The chemical problem at this site on the DUF655 domain-containing protein from Halobacteria was that greasy side chains, positive charges and exposed backbone all lay close together, mostly on loops. A binder had to cover the nonpolar parts without leaving polar groups buried and unpaired.

Target sequence: MSDKDSDREEYVYVLDYMPTGRSEDRASDEPLAQALGVDGFTLLEILPKKDADVTIGDRLYVGDEERERVDRVKQRIEYTGLTQGSQMELEYAVKDIVEEDEERFLDFFNEAGSVTIRMHQLDLLPGVGEKIRNTVLDERKYDEFESYDDLEDRVSGFHDPAGVLVDRILQEIDGGDVKYKLFVR

Starting binder, a 64-residue minibinder: FREFAKEVWKRVMAIARELQAIKDYLKEHGGLGNPETRELYDLVMDVLNPVRDIAGDIWQRYLR

Here is the predicted structure of the unmutated complex.
């Protein structure tokens, strides 16, 4: 795993698992997994421990404590470095993270502020313009949002907040020229 | 550090707000149909745009 504090992931979601040995012609083949960091949405290649039982959709610890199934984090990769299987799984992985950790993403809506005098963090979400942004800011003054359903009910015109988060995160992962990132490190 | 960077960001934001106010004044009171008003407007924008970019860069690097 990365040793830098700003790039550290604690858990990863396994996108694809590539055990070596489809051919017996090389004894030096190593198992390899491609994974998505749960906290920073970083794309990583990791080396599972020998004999570890790793499947797509598993969450694996990659932090600084004792690792049960991971030998080491090999490298950070870009979207274009993902296998086709990893690319296909990516949306499901992001959905799983966004839906599993509702409180984390509600904190974003409850706390988001300006980036510049002209750009609010909420403006960066797909489909969120001035009207929806201002409604979010007004509604959160009365009470914090307590669920995605609460947010959708209180903010007219803002449909499927979890889906909007997923779309933005995927855009930041594979969209290339995103000037201001909200979620991806 | 992050708190220091946030204070710098706030000050850059304040500068940007003053430049925005000058831009708005030129548009509303001078009128962009006047070529000399447009020239002043463009000079102000030449400063305002990089100041906004600095705010965004500070946010992206230190505050997000």
């Amino acid at each position: 795993m990365s040793d830098k504090d700003s790039d550290r992931e604690e858990y990863v979601y396994v996108l694809d698992y590539m055990p070596t040995g489809r051919s017996e012609d090389r004894a030096s083949d190593e198992p390899l997994a491609q994974a998505l960091g749960v906290d920073g949405f970083t794309l990583l290649e990791i080396l599972p421990k020998k004999d570890a039982d790793v499947t797509i959709g598993d969450r694996l610890y990659v932090g600084d404590e004792e690792r049960e199934r991971v030998d080491r984090v090999k490298q950070r990769i870009e979207y274009t470095g993902l296998t086709q299987g990893s690319q296909m799984e990516l949306e499901y992985a992001v959905k799983d993270i966004v839906e599993e950790d509702e409180e984390r993403f509600l904190d974003f809506f409850n706390e988001a502020g300006s980036v510049t005098i002209r750009m609010h963090q909420l403006d960066l979400l797909p489909g969120v313009g001035e009207k929806i942004r201002n409604t979010v800011l007004d509604e959160r003054k009365y009470d914090e949002f307590e669920s995605y359903d609460d947010l959708e009910d209180r903010v007219s015109g803002f449909h499927d907040p979890a889906g909007v988060l997923v779309d933005r995160i995927l855009q930041e992962i594979d969209g290339g020229d995103v000037k201001y990132k909200l979620f991806v490190r | 550090f992050r708190e220091f960077a946030k204070e710098v960001w706030k000050r850059v934001m304040a500068i940007a707000r003053e430049l925005q106010a000058i831009k708005d004044y030129l548009k509303e009171h001078g009128g962009l149909g006047n070529p000399e008003t447009r020239e002043l407007y463009d000079l102000v924008m030449d400063v305002l745009n990089p100041v906004r970019d600095i705010a965004g860069d500070i946010w992206q690097r230190y505050l997000r």

The site comprised the target's loop from S114 to R118, its loop from K179 to R185, and Q121 on a helix. The binder's first helix met the former loop, while its second helix and tail reached across both. All structures and binding outcomes here came from computational prediction, not measurement. Each trial was compared with the baseline, meaning the best design up to that point.

## Trial 1: position 13

With M to K at position 13, the binder was predicted to bind far less tightly. M13, on the first helix, had rested against the target's T116 and I117, and the variant had no reliable pose. Lysine may have been a poor fit because it brought a positive charge to a largely nonpolar contact near the target's R118.

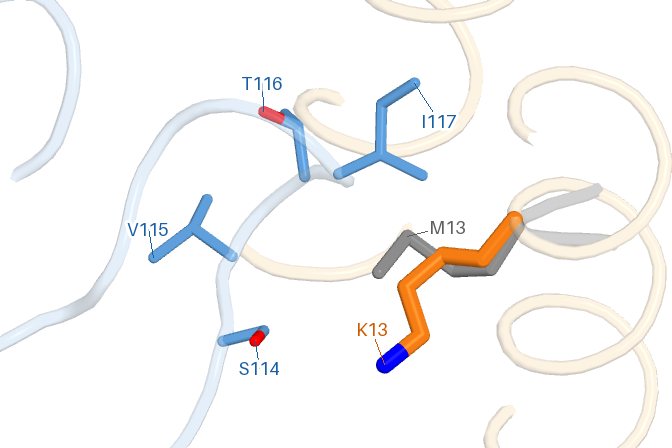
M to K at position 13, overlaid on the earlier pose, with the old side chain in gray, the new one in orange and target residues S114 to I117 in blue. Dashes in these pictures mark polar contacts in a single prediction; the text follows the consensus of the predictions, so the two can differ.

## Trial 2: position 13

The computed verdict on M to I at position 13 was greatly reduced binding. Again no dependable pose emerged, so hydrophobicity alone was not enough. Isoleucine branches close to the backbone, and perhaps could not follow the target's T116 and I117 as the longer, flexible methionine had.

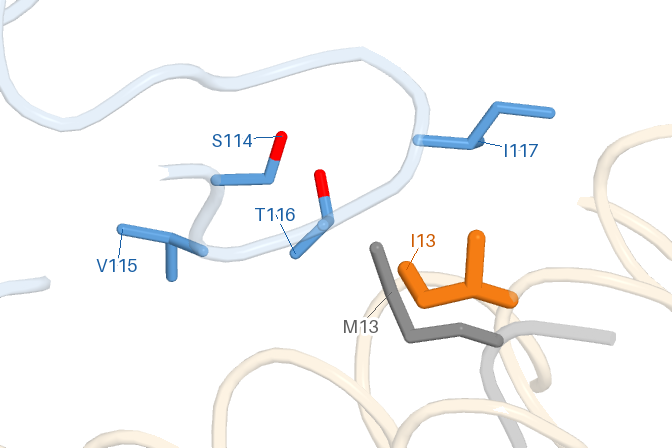
M to I at position 13, beside target residues S114 to I117.

## Trial 3: position 45

When M to E at position 45 was made, the binder was expected to bind better. Neither residue at this second-helix position held a steady contact with the target, so the contacts did not explain the gain. Added negative charge may have suited the basic site at longer range. E45 was carried into the new baseline.

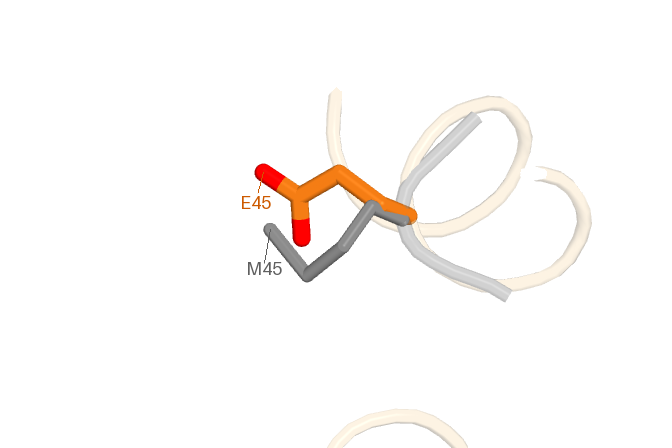
M to E at position 45, with no target residue near enough to show.

## Trial 4: position 23

After K to L at position 23, the modelled binder engaged the target about as before. K23, on the first helix, had no lasting target contact, and leucine only grazed the target's R118. The binder's W59 also picked up packing against the target's K181. These additions apparently counted for little, and K23 stayed.

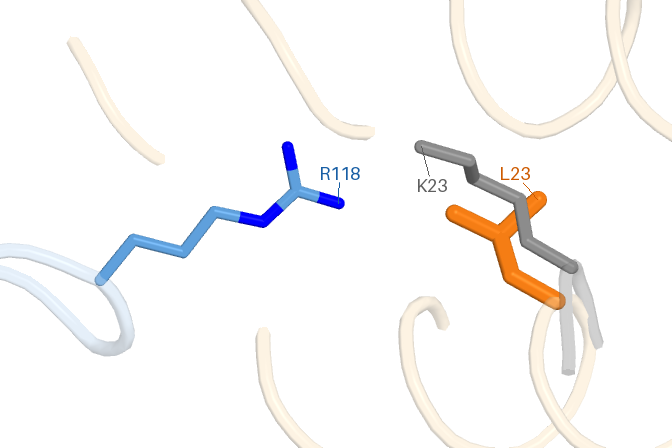
K to L at position 23, near the target's R118.

## Trial 5: position 60

Q to W at position 60 was worth a look, because it severely impaired predicted binding. Near the end of the second helix, Q60 had lain against the target's Y180 and hydrogen-bonded to the backbone of K181. The variant could not be placed with confidence. The bulky indole was probably hard to accommodate so close to that loop.

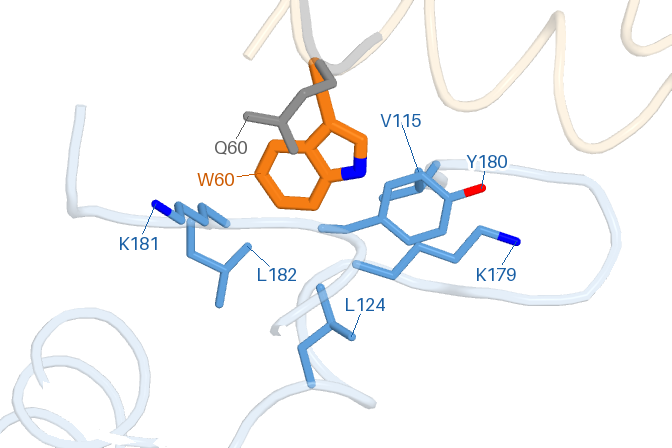
Q to W at position 60, overlaid on the earlier pose, with target residues including K179 to L182.

## Trial 6: positions 53 and 59

With D to Q at position 53 and W to R at position 59, the binder was computed to bind much less tightly. On the second helix, D53 had formed a salt bridge with the target's K179, while W59 had covered its V115, Q121 and L182. No trustworthy pose remained. Either losing the ion pair or putting a charge on that mostly nonpolar patch could have been responsible.

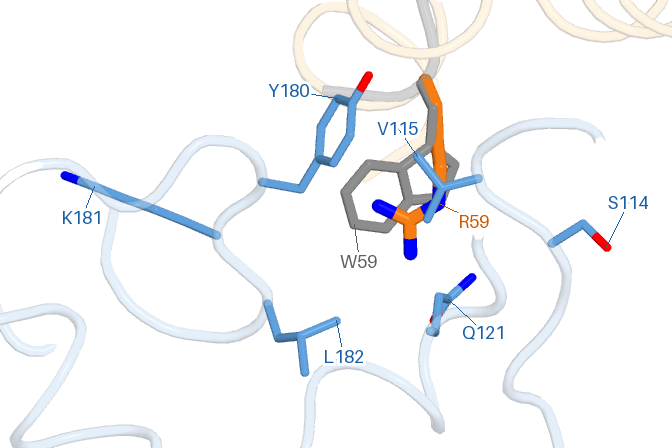
W to R at position 59, overlaid on the earlier pose, with target residues including V115, Q121 and L182.

## Trial 7: positions 27 and 52

The predicted verdict on K to E at position 27 plus R to E at position 52 was greatly improved binding. Position 27, on the first helix, had no steady target contact before or after. R52, on the second helix, had packed against the target's I117 and R118, placing two positive charges together.

E52 kept that packing, extended it to T116 and formed a salt bridge with R118. It also hydrogen-bonded to T116 and to the backbone of I117 and R118. Nearby, the binder's L48 settled against R118 and its N49 hydrogen-bonded to it. A carboxylate suits both a guanidinium group and exposed backbone NH groups, making E52 the likelier contributor, although it was not tested alone. Both substitutions entered the baseline.

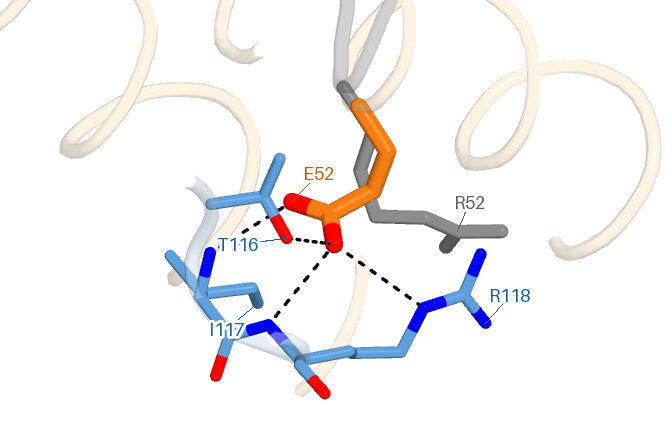
R to E at position 52, beside the target's T116, I117 and R118.

## Trial 8: positions 52 and 64

When E to Q at position 52 was combined with R to H at position 64, the binder was expected to bind far worse. Q52 kept hydrogen bonds to the target's T116 and I117 backbone but lost all contact with R118. At the binder's tail, R64 had packed on the target's K181 and hydrogen-bonded to the backbone of K181 and V184, whereas the shorter histidine merely leaned on L182.

The binder's W9 gained packing on the target's V115, but the grip on both loops had thinned, and the cost could not be assigned to either substitution.

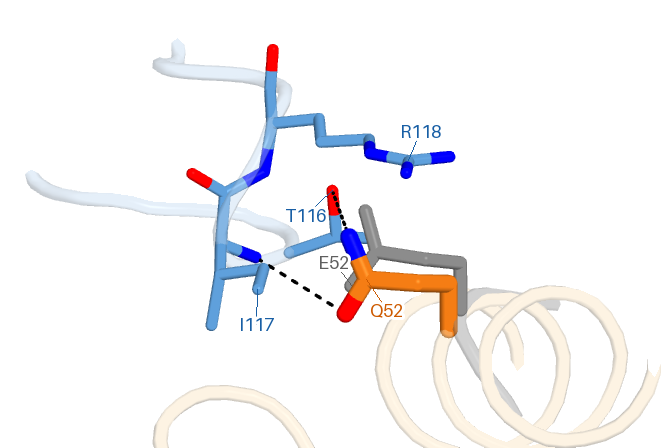
E to Q at position 52, beside the target's T116, I117 and R118.

## Trial 9: positions 9 and 18

After W to H at position 9 and E to R at position 18, both on the first helix, the modelled binder engaged the target less readily. H9 preserved tryptophan's hydrogen bond to the target's V115 backbone, but the smaller ring no longer covered S114. Position 18 had no steady target contact either way. Lost packing was a plausible cause, though the added positive charge could also have mattered.

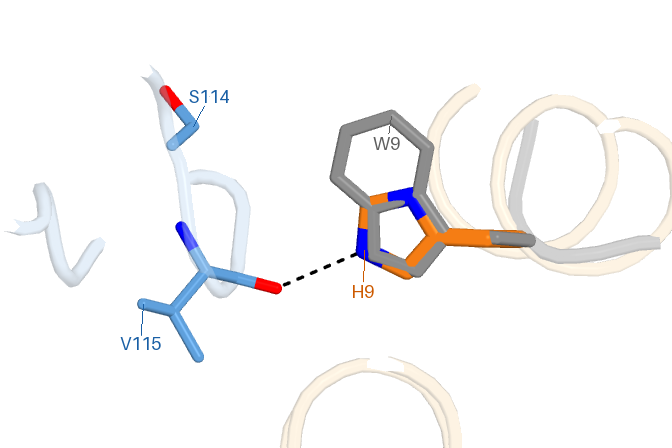
W to H at position 9, beside the target's S114 and V115.

## Trial 10: position 43

L to A at position 43 was worth a look, because it left predicted binding essentially unmoved. Neither side chain at this second-helix position made steady contact with the target, so trimming it presumably took nothing from the interface. The baseline kept L43.

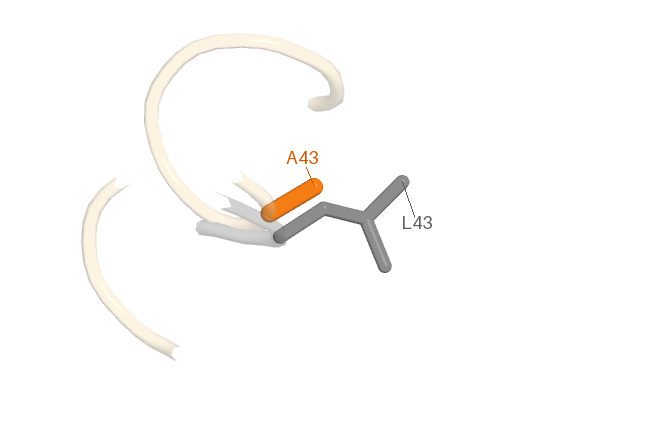
L to A at position 43, with no target residue within range of the close-up.

## Trial 11: positions 52 and 59

With E to Q at position 52 and W to S at position 59, the binder was predicted to bind far less tightly. Q52 still contacted the target's T116 and I117 but again let go of R118. S59 touched the target's V115 without reaching Q121 as tryptophan had. The binder's Q20 gained a hydrogen bond to R118, while its R64 lost the one to the K181 backbone. Both substitutions removed contacts, so both may have contributed.

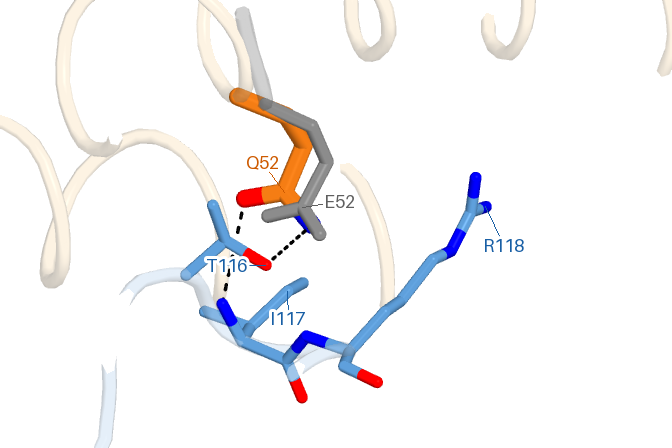
E to Q at position 52 in this variant, with the target's T116, I117 and R118.

## Trial 12: positions 17 and 60

The computed verdict on R to E at position 17 plus Q to H at position 60 was roughly unchanged binding. Either residue at position 17, on the first helix, only brushed the target's I117. H60 retained the packing on the target's Y180 and the hydrogen bond to the K181 backbone, and added packing on K181. The binder's R64 came to rest against the target's R185, a like charge. Neither substitution was kept.

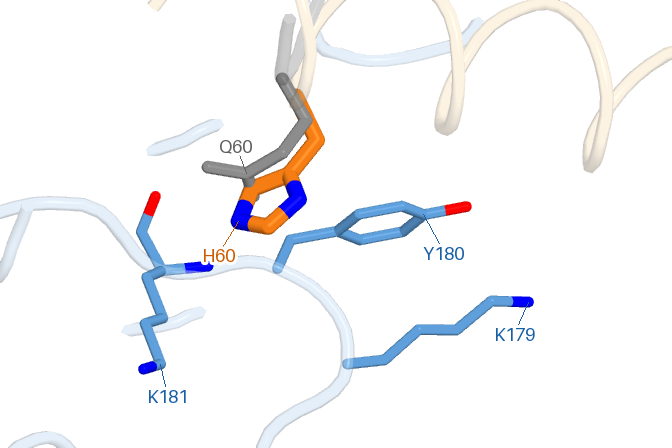
Q to H at position 60, beside the target's K179, Y180 and K181.

## Trial 13: position 57

When D to E at position 57 was made, the binder was expected to bind about equally well. Both acids, on the second helix, scarcely touched the target's Y180. The extra methylene preserved the charge and found no new partner, so the baseline stood.

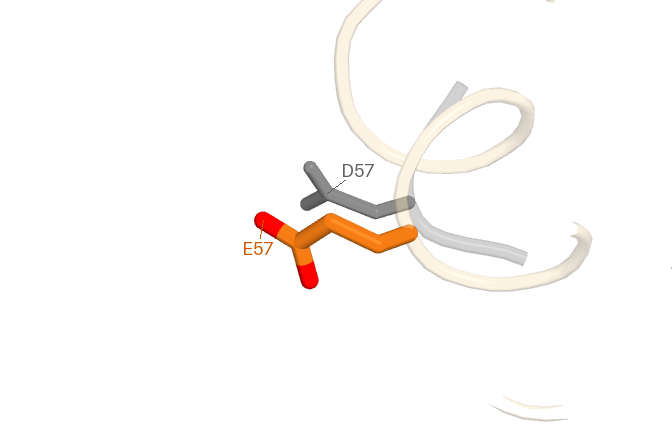
D to E at position 57, with no target residue close enough to appear.

## Trial 14: position 47

After V to I at position 47, the modelled binder engaged the target much as before. This was a conservative exchange of branched, nonpolar residues on the second helix, and neither kept up a target contact. V47 was retained.

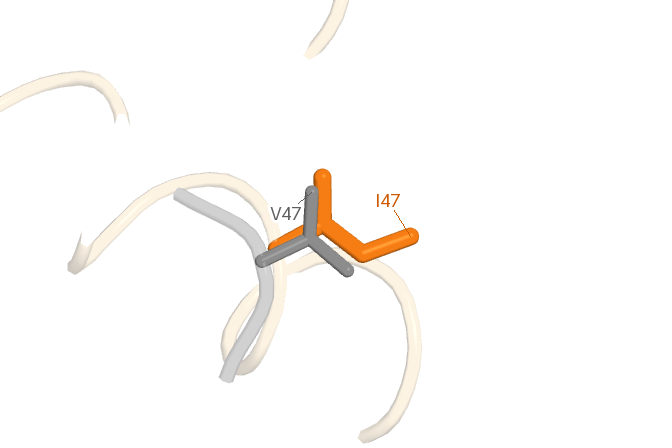
V to I at position 47, with no target residue near enough to draw.

## Trial 15: positions 13 and 49

M to E at position 13 with N to S at position 49 was worth a look, because the pair impaired predicted binding. E13 still packed on the target's T116 and I117 and added a hydrogen bond to the I117 backbone, but the binder's Q20 and E52 lost their packing on I117. The short S49 only grazed the target's R118, to which asparagine had hydrogen-bonded. Either change could explain the decline.

Unlike lysine and isoleucine, glutamate at position 13 left a defined pose, though it was tried on a stronger baseline.

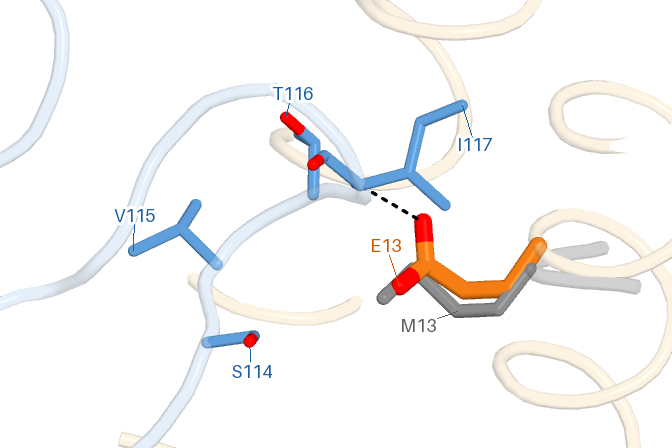
M to E at position 13, beside target residues S114 to I117.

## Trial 16: position 60

With Q to H at position 60 alone, the binder was predicted to bind about as tightly. Histidine again packed on the target's Y180 and K181 and kept the backbone hydrogen bond, which suggested that a compact polar ring fitted where tryptophan had not. It also implied that the position 17 substitution in trial 12 had done little. Q60 stayed.

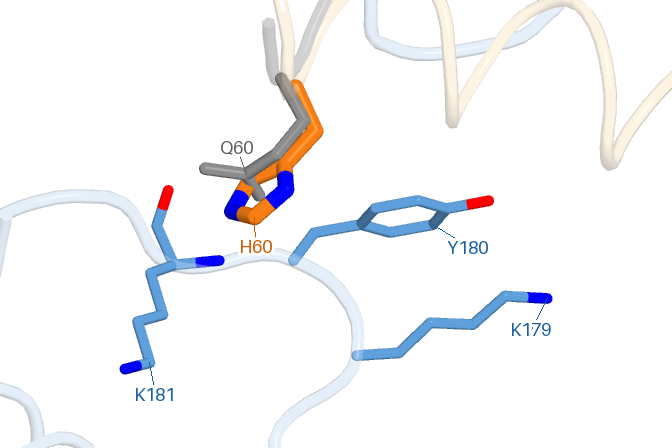
Q to H at position 60 on its own, with the target's K179, Y180 and K181.

## Trial 17: position 59

The computed verdict on W to I at position 59 was reduced binding. Isoleucine held on to the target's V115 but fell short of Q121. This substitution isolated the position and suggested that the broad indole offered more than hydrophobicity, in keeping with the losses in the pairs containing arginine or serine here.

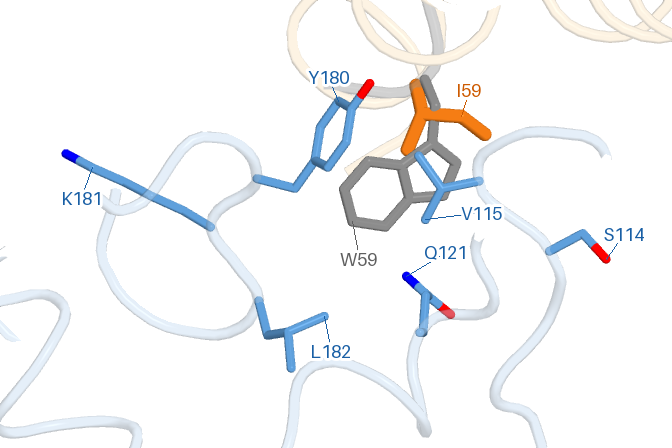
W to I at position 59, with target residues including V115, Q121 and L182.

## Trial 18: positions 45 and 52

When E to N at position 45 was combined with E to K at position 52, the binder was expected to bind worse. In this baseline both glutamates formed salt bridges with the target's R118. N45 made no steady contact, and K52 kept only packing on I117 and a backbone hydrogen bond with T116. The binder's L48 and N49 also lost hold of R118.

R118 instead met the binder's Q20 and formed a salt bridge with D24, and it no longer sat near the like-charged K23. The binder's W59 also gained packing on the target's L182. This rearrangement may have cushioned the loss, which was milder than in the pairs containing Q52.

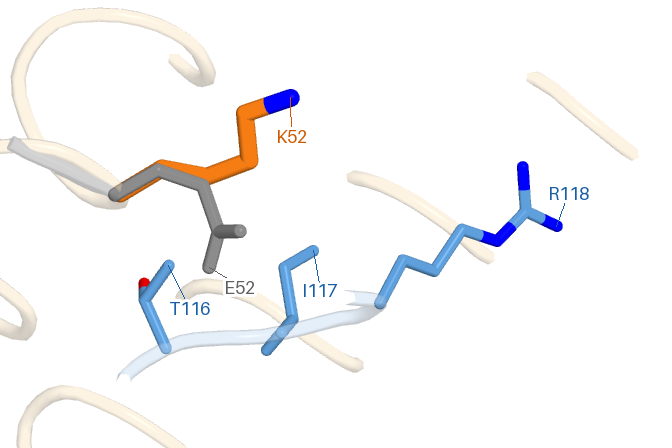
E to K at position 52, beside the target's T116, I117 and R118.

## What the predictions favored

The best design came from trial 7 and carried M to E at position 45, K to E at position 27 and R to E at position 52. It had a confidently modelled interface and was predicted to bind far better than the start.

Final binder: FREFAKEVWKRVMAIARELQAIKDYLEEHGGLGNPETRELYDLVEDVLNPVEDIAGDIWQRYLR

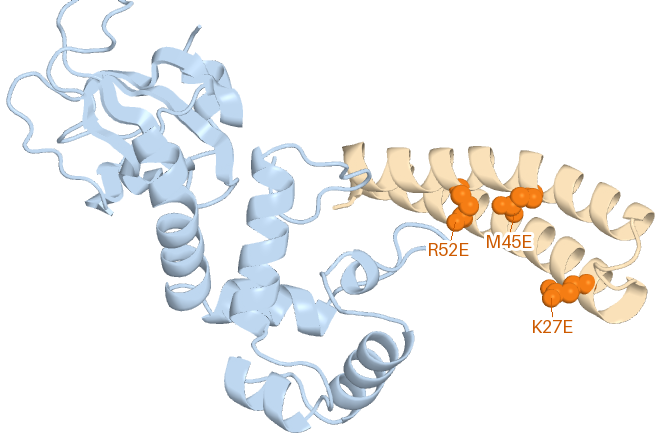
The final complex, with the target in pale blue, the binder in pale orange and the side chains that differ from the start as orange spheres.

The predictions favored acidic side chains around the target's R118, with the binder's E52 also satisfying the loop backbone and E45, L48 and N49 surrounding the arginine. Along the target's S114 to I117, they favored a large aromatic at binder position 9 and flexible methionine at 13, supported by A16, Q20 and A55. Tryptophan at 59 best spanned the target's V115 and Q121.

On the other loop, the preferred design paired the binder's D53 with the target's K179, while a moderately sized polar residue at 60 (Q or H) and the long R64 hydrogen-bonded to the backbone. Support for positions 9, 49, 52, 53 and 64 came only from paired substitutions and their contacts, so it was less direct.

The predictions argued against lysine or isoleucine at 13, tryptophan at 60, smaller or charged replacements at 59, and giving up the acid at 52. The substitutions tried at positions 17, 23, 43, 47 and 57 made little computed difference.